Researcher: The target is the copper chaperone PCu(A)C from Rhodobacterales.
Target sequence: MKEKILTGALAALLTFGGLSTPVAADSQEILVDDVWARATIGVSRPAAVYFTLRNTGGDAVKLIGFETTIAKRAEAHRLKIDANGISTMEPAGEILLRPGNDLVFEPGGLHIMLMGLQEPLVEGDSIQLDLLFDDGGRMPVNVRVRGIAARGPRN
Starting binder: LRLEADTQVEADVEPGTIDVQVIPVQDGDELRLAIDTYVESPDGDDLFNNLIDLTFDEDDIEPGDVYTVTIPVRFEDGRLSFTYTVRVEPAPQ

Modelled complex:
């Protein structure tokens, strides 16, 4: 008969514990939803990560950086299309999140570029990315890796 | 049916690397074509990354149909223009 499904030890999710003490209140009022990336073929190209941020607090904060062990660098980039249909892509730099606003990272717009991948992104896996804010806050997020032709967080 | 795509590049500067991945996908009753374009400068800097996602209902297309998408891109040192030509072909038996 055919081989059985692998009974691999499920990689234990190391919860660093909810014991971390946040140091800044404003970044604690940021919610993140729909964190996803497309699978890659190999490691030769950067990967893109998408999500939606929502500032539920009363003060603005800045998203100033990103860290992950899966890539050598992580940076925010923005694709713009002008009135003549011409596309440009540029570093987004630090991004202001105003109170009550959503900030959408999606194909054709803002994205987090993961450069120098250490391993391919495989559909069905998760990778960890830390979002860094100007108030000293650090927000770990789990990136769900979708199929190589995915166009959103759920397809 | 199946989709095929060709890519043409016009440039007024010499890019370093251009990599285009064309990924045909059957998505229920739809044919999709995901076209992922990556451009790197001669110095290895990432200049452009973009996904084009085209969706065709099999009932609305026929073999021989051709669709063209043009994406003009501007850099500080010049410009590129990508033209993707998508053709509808009969499936191999």
């Amino acid at each position: 008969m055919k081989e059985k499904i692998l009974t691999g030890a499920l990689a234990a999710l190391l919860t660093f514990g909810g014991l971390s003490t946040p140091v800044a209140a404003d970044s604690q009022e940021i919610l993140v939803d729909d964190v996803w990336a497309r699978a890659t073929i190999g490691v030769s190209r950067p990967a893109a990560v998408y999500f939606t941020l929502r500032n539920t607090g009363g003060d603005a904060v800045k998203l100033i950086g990103f860290e992950t062990t899966i890539a050598k660098r992580a940076e925010a980039h923005r694709l713009k299309i002008d009135a003549n249909g011409i596309s440009t892509m540029e570093p987004a730099g630090e991004i202001l999140l105003r109170p009550g606003n959503d900030l959408v990272f999606e194909p054709g717009g803002l994205h987090i570029m993961l450069m120098g991948l250490q391993e391919p992104l495989v559909e069905g896996d998760s990778i960890q990315l830390d979002l860094l804010f100007d108030d000293g806050g650090r927000m770990p997020v789990n990136v769900r890796v979708r199929g190589i032709a995915a166009r959103g967080p759920r397809n | 049916l199946r989709l095929e795509a060709d890519t043409q590049v016009e440039a007024d500067v010499e890019p370093g690397t251009i990599d285009v991945q064309v990924i045909p996908v059957q998505d229920g009753d739809e044919l999709r074509l995901a076209i992922d374009t990556y451009v790197e400068s001669p110095d290895g800097d990432d200049l452009f990354n973009n996904l084009i996602d085209l969706t065709f209902d099999e009932d609305d297309i026929e073999p021989g149909d051709v669709y063209t998408v043009t994406i003009p891109v501007r850099f500080e040192d010049g410009r590129l223009s990508f033209t993707y030509t998508v053709r509808v072909e009969p499936a191999p038996q």
Nothing said here about binding has been measured; every effect, like every structure, is a computed prediction. The starting binder is the first template. Step one is p.Pro72Ile, in the binder's strand 5. Compare the variant with the template: which binds the target more tightly?

Modeller: The template does, by prediction. Its Pro72 sits against Gly85 and Ile86 of the target and shares a backbone-to-backbone hydrogen bond with the target's Ser87. With isoleucine there, the model finds no placement it can trust, so the new contacts can't be read. Isoleucine is just as greasy, so the loss may come from giving up proline's compact, rigid ring. Pro72 stays.

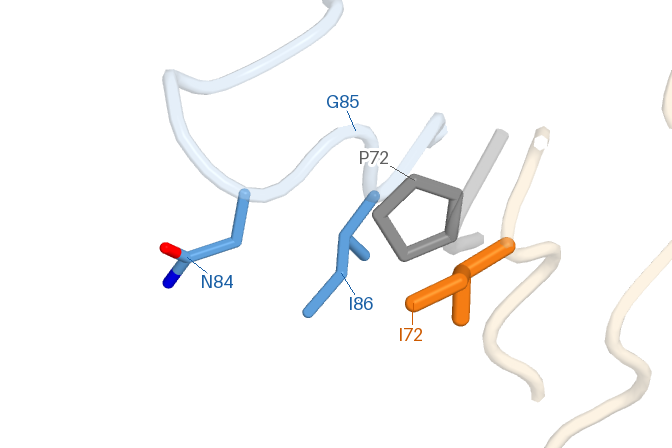
Close-up of p.Pro72Ile, with the old side chain in gray, the new one in orange, and the target's Asn84, Gly85 and Ile86 in blue. Here and below, any dashes link polar atoms that lie close in one sampled model; only those that persist from model to model count as bonds in the text.

Researcher: Next is p.Leu51Ile, in strand 4. Any binding penalty?

Modeller: None; it is a predicted bonus. Leu51 rests on the target's Arg38, and Ile51 does the same, so the contacts don't explain the gain. One possibility is that isoleucine, branched close to the backbone, is more at home in a strand. The substitution is kept, and the template now carries Ile51.

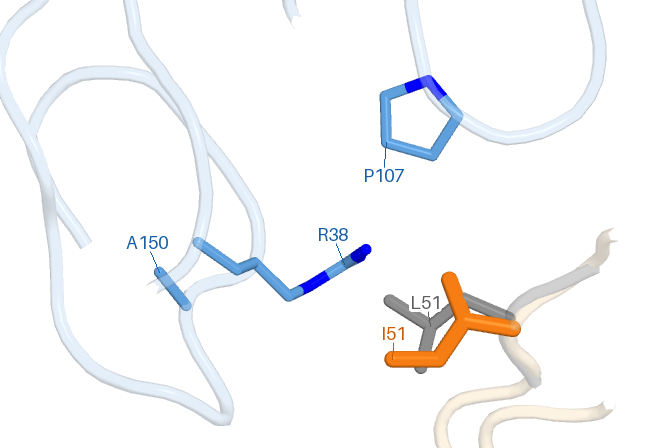
Close-up of p.Leu51Ile beside the target's Arg38, Pro107 and Ala150.

Researcher: p.Phe48Glu is also in strand 4. How does it alter the way the binder recognises the target?

Modeller: Recognition is predicted to worsen severely. Phe48 lies against the target's Leu79 and Ser87, and the glutamate variant has no dependable docked position. The likely reason is that a charged side chain is a poor replacement for an aromatic ring beside greasy Leu79. Phe48 stays in the template.

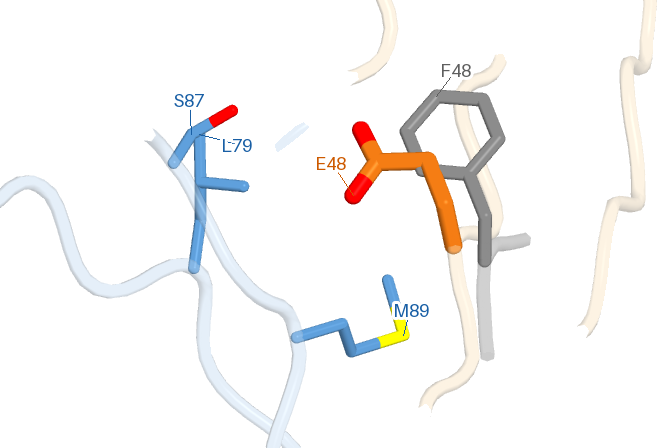
Close-up of p.Phe48Glu, with the target's Leu79, Ser87 and Met89.

Researcher: The next step pairs two substitutions, p.Tyr38Glu/Arg74Asn, in strands 3 and 5. How does the pair change affinity for the target?

Modeller: It probably lowers it, and the predicted drop is large. In the template, Tyr38 covers the target's Arg45 and Pro46. Arg74 forms a salt bridge with the target's Asp82, lies on Ile86 and has a backbone-to-backbone hydrogen bond with Ser87. The variant's pose is too uncertain to show what replaces these. Asparagine has no charge to offer Asp82, and glutamate has no ring to lay over Pro46, but the pair can't say which loss matters more. Neither is kept.

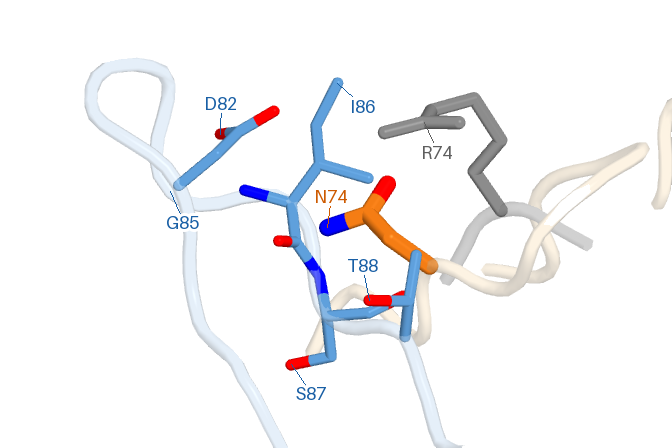
Close-up of p.Arg74Asn, the variant laid onto the earlier design's pose, with the target's Asp82, Gly85, Ile86, Ser87 and Thr88.

Researcher: Another pair: p.Ile23Val/Tyr38Lys, in strands 2 and 3. True or false: this variant would outperform the template in binding the target?

Modeller: False; it is predicted to underperform by a wide margin. Ile23 touches the target's Ile148 and Ala149, while Tyr38 again covers Arg45 and Pro46. The model can't place the variant reliably. Lysine would bring a positive charge up to the positive Arg45, a plausible source of trouble, whereas valine is only a slightly smaller greasy residue. Still, the two were changed together, so the blame can't be assigned. Both positions revert.

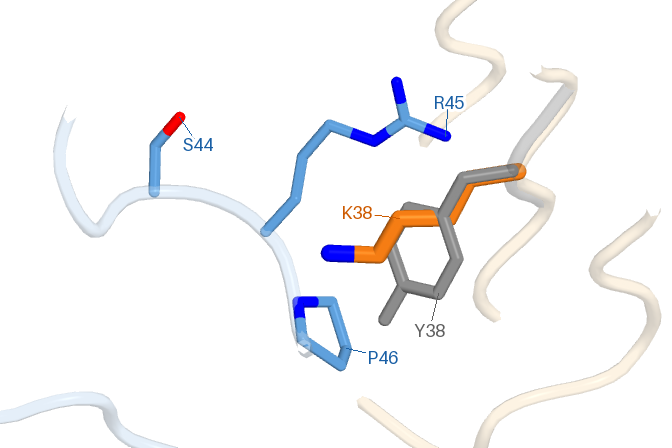
Close-up of p.Tyr38Lys, the variant laid onto the earlier design's pose, with the target's Ser44, Arg45 and Pro46.

Researcher: Now p.Arg74His alone. Would it bind the target weaker than the template, or stronger?

Modeller: Probably neither; the two are predicted to be roughly equal. His74 loses the salt bridge with the target's Asp82 but keeps its contact with Ile86 and the backbone hydrogen bonding with Ser87. Elsewhere, the binder's Pro72 gains a contact with Gly85. Perhaps the retained contacts make up for the lost charge pairing. With no gain, the template keeps Arg74.

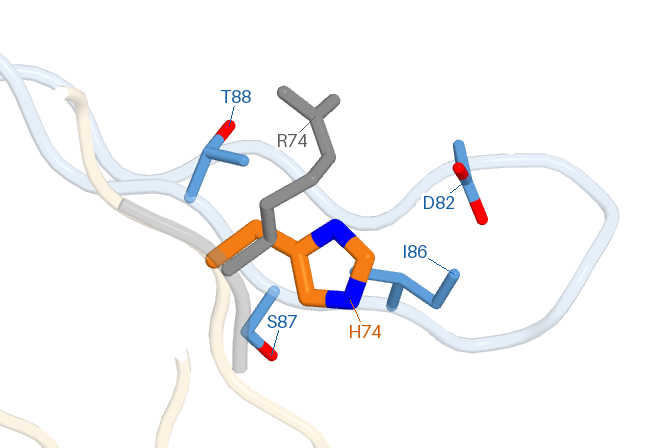
Close-up of p.Arg74His, with the target's Asp82, Ile86, Ser87 and Thr88.

Researcher: Back to strand 4 with p.Phe48Val/Ile51Lys. Which is predicted to bind more tightly, this variant or the template?

Modeller: The template. Its Phe48 meets the target's Leu79 and Ser87, and its Ile51 meets Arg38. No trustworthy pose emerges for the variant. Valine is greasy but much smaller than phenylalanine, and lysine puts a positive charge near the positive Arg38. Either could hurt, and this step doesn't separate them. The template is unchanged.

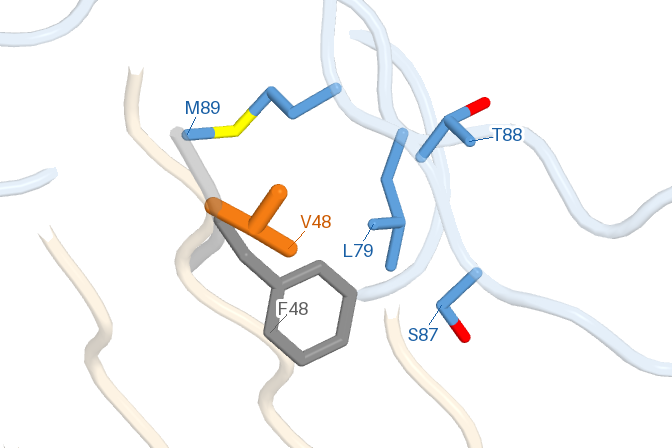
Close-up of p.Phe48Val, with the target's Leu79, Ser87, Thr88 and Met89.

Researcher: p.Ala34Met puts a longer side chain in strand 3. Any binding penalty?

Modeller: None predicted, and no bonus either. Ala34 only grazes the target's Ala149; Met34 rests on both Ala149 and Arg38. The added contact brings no predicted benefit, possibly because holding a long, flexible side chain in place has its own cost. Ala34 stays.

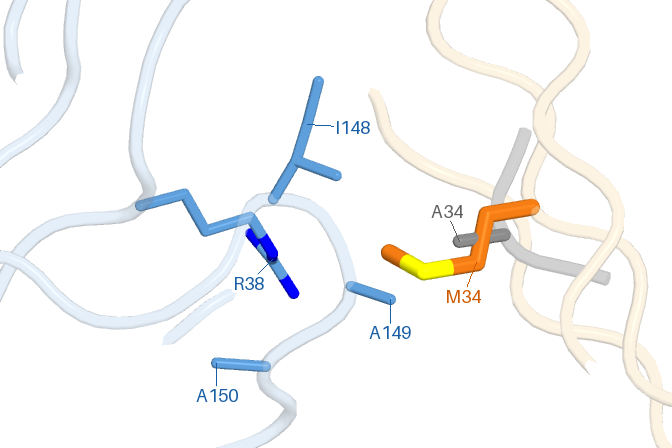
Close-up of p.Ala34Met, with the target's Arg38, Ile148, Ala149 and Ala150.

Researcher: In strand 2, p.Asp19Ser/Ile23Phe. How does this pair alter recognition of the target?

Modeller: Recognition is predicted to be essentially unchanged. Ser19 still touches the target's Arg45 but gives up Asp19's salt bridge with it. Phe23 keeps Ile148, loses Ala149 and reaches Ile41. Further off, the binder's Glu30 gains a salt bridge with the target's Arg151, while Thr55 loses a hydrogen bond to that same arginine. Gains and losses may simply cancel. Neither substitution is carried forward.

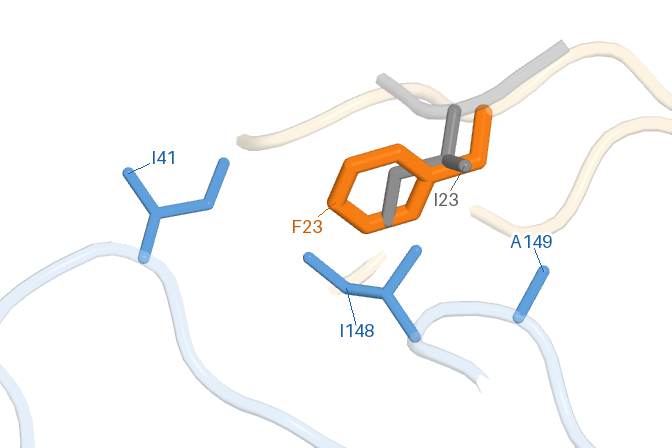
Close-up of p.Ile23Phe, with the target's Ile41, Ile148 and Ala149.

Researcher: p.Val73Ile is a small enlargement in strand 5. How does it change affinity for the target?

Modeller: It probably leaves it unchanged. Both Val73 and Ile73 lie against the target's Ser87. Around them, the binder's Asn50 gains a hydrogen bond to the backbone of Gly108, while Asp46 loses one to His77 and Thr55 loses one to Arg151. One extra carbon beside a small polar serine perhaps has little to add. Val73 remains.

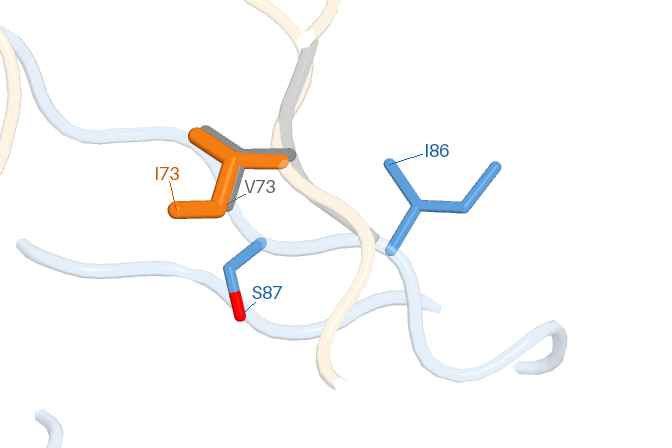
Close-up of p.Val73Ile, with the target's Ile86 and Ser87.

Researcher: Position 72 again, this time p.Pro72Asp. True or false: it would outperform the template in binding the target?

Modeller: False; it is expected to underperform. Asp72 keeps both the contact with the target's Ile86 and the backbone hydrogen bonding with Ser87. The binder's Asp46 swaps a hydrogen bond to His77 for a contact with Met115. That modest reshuffling doesn't clearly explain the loss. As with isoleucine, the proline ring is gone, which may be what counts. Pro72 stays.

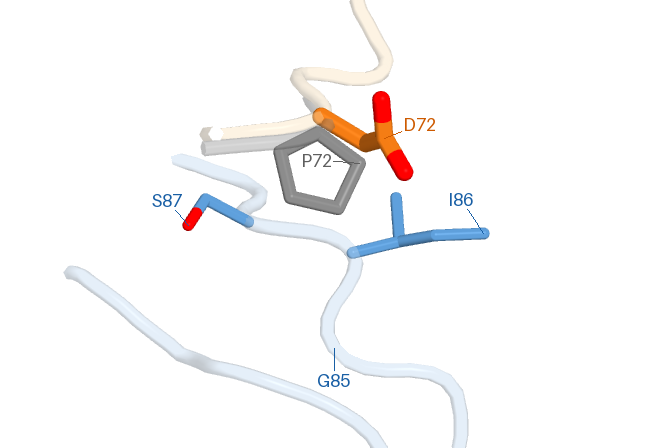
Close-up of p.Pro72Asp, with the target's Gly85, Ile86 and Ser87.

Researcher: p.Leu47Val trims a side chain in strand 4. Is the variant likely to bind the target weaker than the template, or stronger?

Modeller: Stronger, by prediction. Leu47 merely brushes the target's Met89, while Val47 sits firmly on Met89 and Met113. The neighbouring Phe48 adds contacts with Thr88 and Met89, and Asp36 gains a hydrogen bond from its backbone to Arg45. Against that, Asp46 loses its contacts with His77, and Asn49 loses Met113. The smaller side chain may let this strand fit better against the methionines. Val47 joins Ile51 in the template.

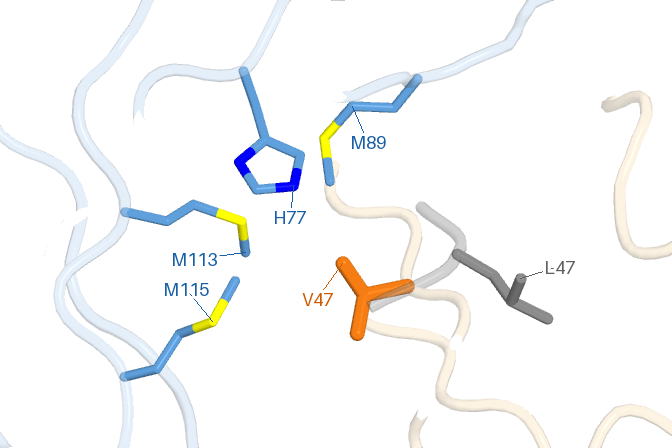
Close-up of p.Leu47Val, with the target's His77, Met89, Met113 and Met115.

Researcher: Tyr38 now changes on its own, as p.Tyr38Val. Which is predicted to bind more tightly, variant or template?

Modeller: The template does. Val38 still touches the target's Arg45 and Pro46, but its surroundings shift. Gln21 loses its hydrogen bond to Arg45, Asp19 trades side-chain packing on Arg45 for a backbone hydrogen bond, and Asn50 loses Leu79. Asn49 gains a hydrogen bond to His111. Valine lacks tyrosine's broad aromatic face, a shortfall shared by the glutamate and lysine variants. Tyr38 stays.

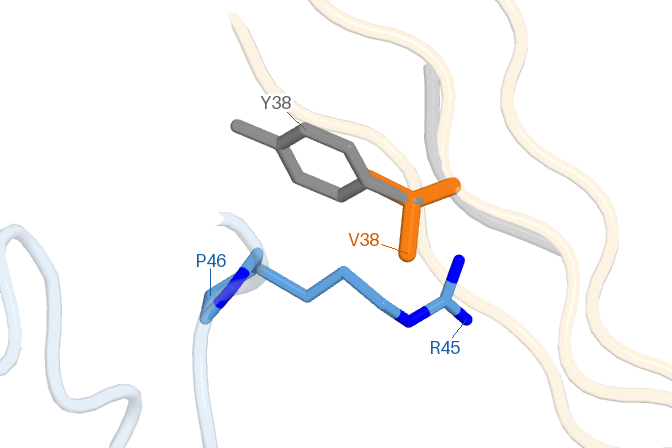
Close-up of p.Tyr38Val, the old binder laid onto the new pose, with the target's Arg45 and Pro46.

Researcher: Next, p.Thr55Glu/Ile71Asn, in strands 4 and 5. Any binding penalty from the pair?

Modeller: None; a bonus is predicted. Thr55 has a hydrogen bond to the target's Arg151, which Glu55 replaces with a salt bridge. The binder's Glu30 also gains a salt bridge with Arg151. Residue 71 just skims Ser87 before and after, and Val73 loses its contact there. Opposite charges meeting at Arg151 are a plausible source of the gain, but asparagine's share is untested. Both substitutions enter the template, alongside Ile51 and Val47.

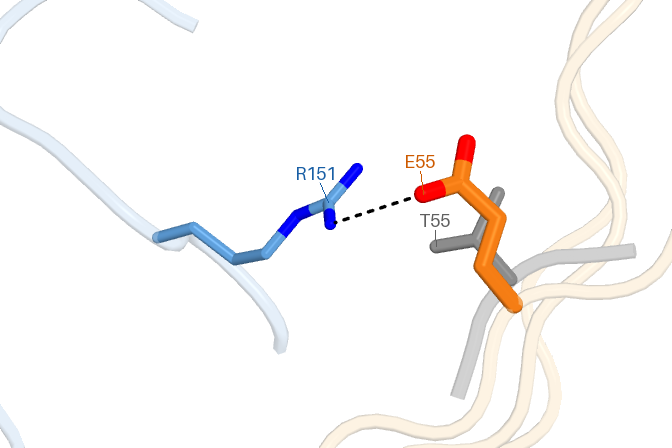
Close-up of p.Thr55Glu, with the target's Arg151.

Researcher: p.Asp19Ser returns with a new partner: p.Asp19Ser/Asn50Asp, in strands 2 and 4. How does recognition of the target change?

Modeller: It is predicted to worsen. Ser19 still touches the target's Arg45 without the salt bridge, and Asp50 stays on Leu79, as Asn50 did. Ala34 gains a contact with Ala149. A negative charge beside greasy Leu79 may be unwelcome, and the lost salt bridge may also contribute; the pair can't divide the blame. Both positions revert.

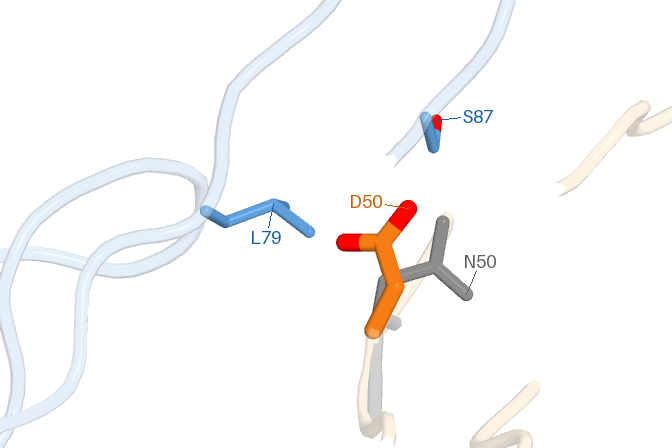
Close-up of p.Asn50Asp, with the target's Leu79 and Ser87.

Researcher: And p.Ala34Leu/Asn49His, in strands 3 and 4: what does it do to affinity for the target?

Modeller: It probably leaves it about where it was. Leu34 settles on the target's Ala149, which Ala34 only skims. His49 takes up Pro46, where Asn49 has just light touches on Arg45, Leu79 and Met89. Val25 gains Ala149, and Asp19 gains a backbone hydrogen bond to Arg45. But two contacts with Arg151 go: Glu30's salt bridge and Asp53's packing. Those losses may offset the added bulk. Neither substitution is kept.

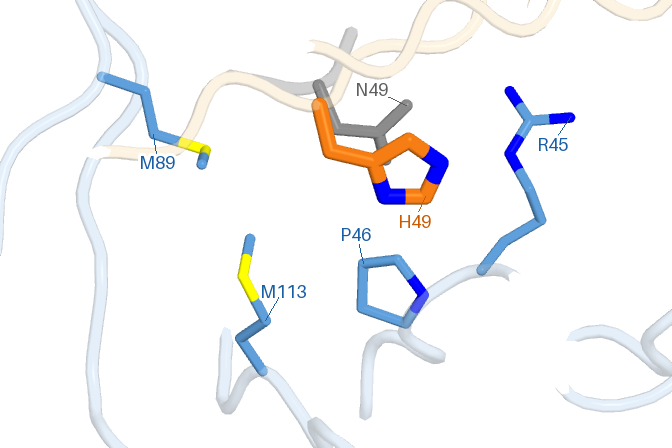
Close-up of p.Asn49His, with the target's Arg45, Pro46, Met89 and Met113.

Researcher: So which design comes out best overall?

Modeller: The template as it now stands, with p.Leu47Val/Leu51Ile/Thr55Glu/Ile71Asn relative to the start. It is predicted to bind far better than the starting binder.
Final binder: LRLEADTQVEADVEPGTIDVQVIPVQDGDELRLAIDTYVESPDGDDVFNNIIDLEFDEDDIEPGDVYTVTNPVRFEDGRLSFTYTVRVEPAPQ

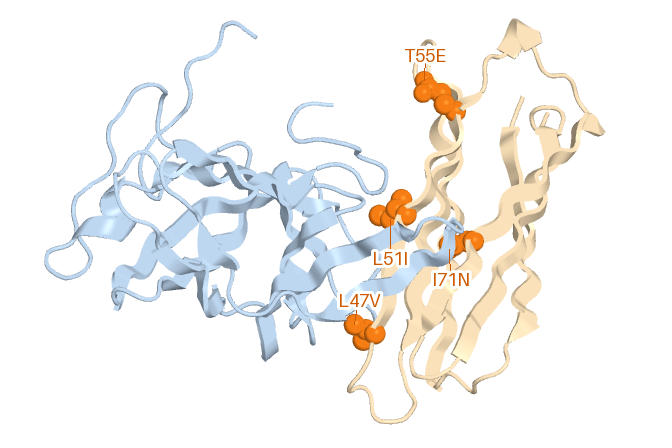
The whole final complex, with the target in pale blue, the binder in pale orange, and the side chains that differ from the start as orange spheres.

Researcher: What, then, does this target want from a binder?

Modeller: The predictions favor a large aromatic at position 48, against the target's Leu79, Ser87, Thr88 and Met89. Glutamate there fails badly on its own, and valine fails in a pair. They also favor tyrosine at 38, over Arg45 and Pro46: valine alone loses, as do the pairs containing glutamate or lysine. Proline suits 72, beside Ile86, better than isoleucine or aspartate.

Along strand 4, compact branched residues do well: valine at 47, facing Met89 and Met113, and isoleucine at 51, on Arg38. Near Arg151, acidic side chains at 55 and 30 look favorable, though the glutamate at 55 was only tried together with asparagine at 71.

Some positions are forgiving. Arginine at 74 can pair with Asp82, yet histidine matches it. Larger residues at 34 and 73 bring no predicted gain. Asp19 is unsettled, since serine there ties in one pair and loses in another.

What to avoid, by these predictions, is a charge in place of Phe48, the loss of the ring at 38, and any assumption that more contacts mean tighter binding.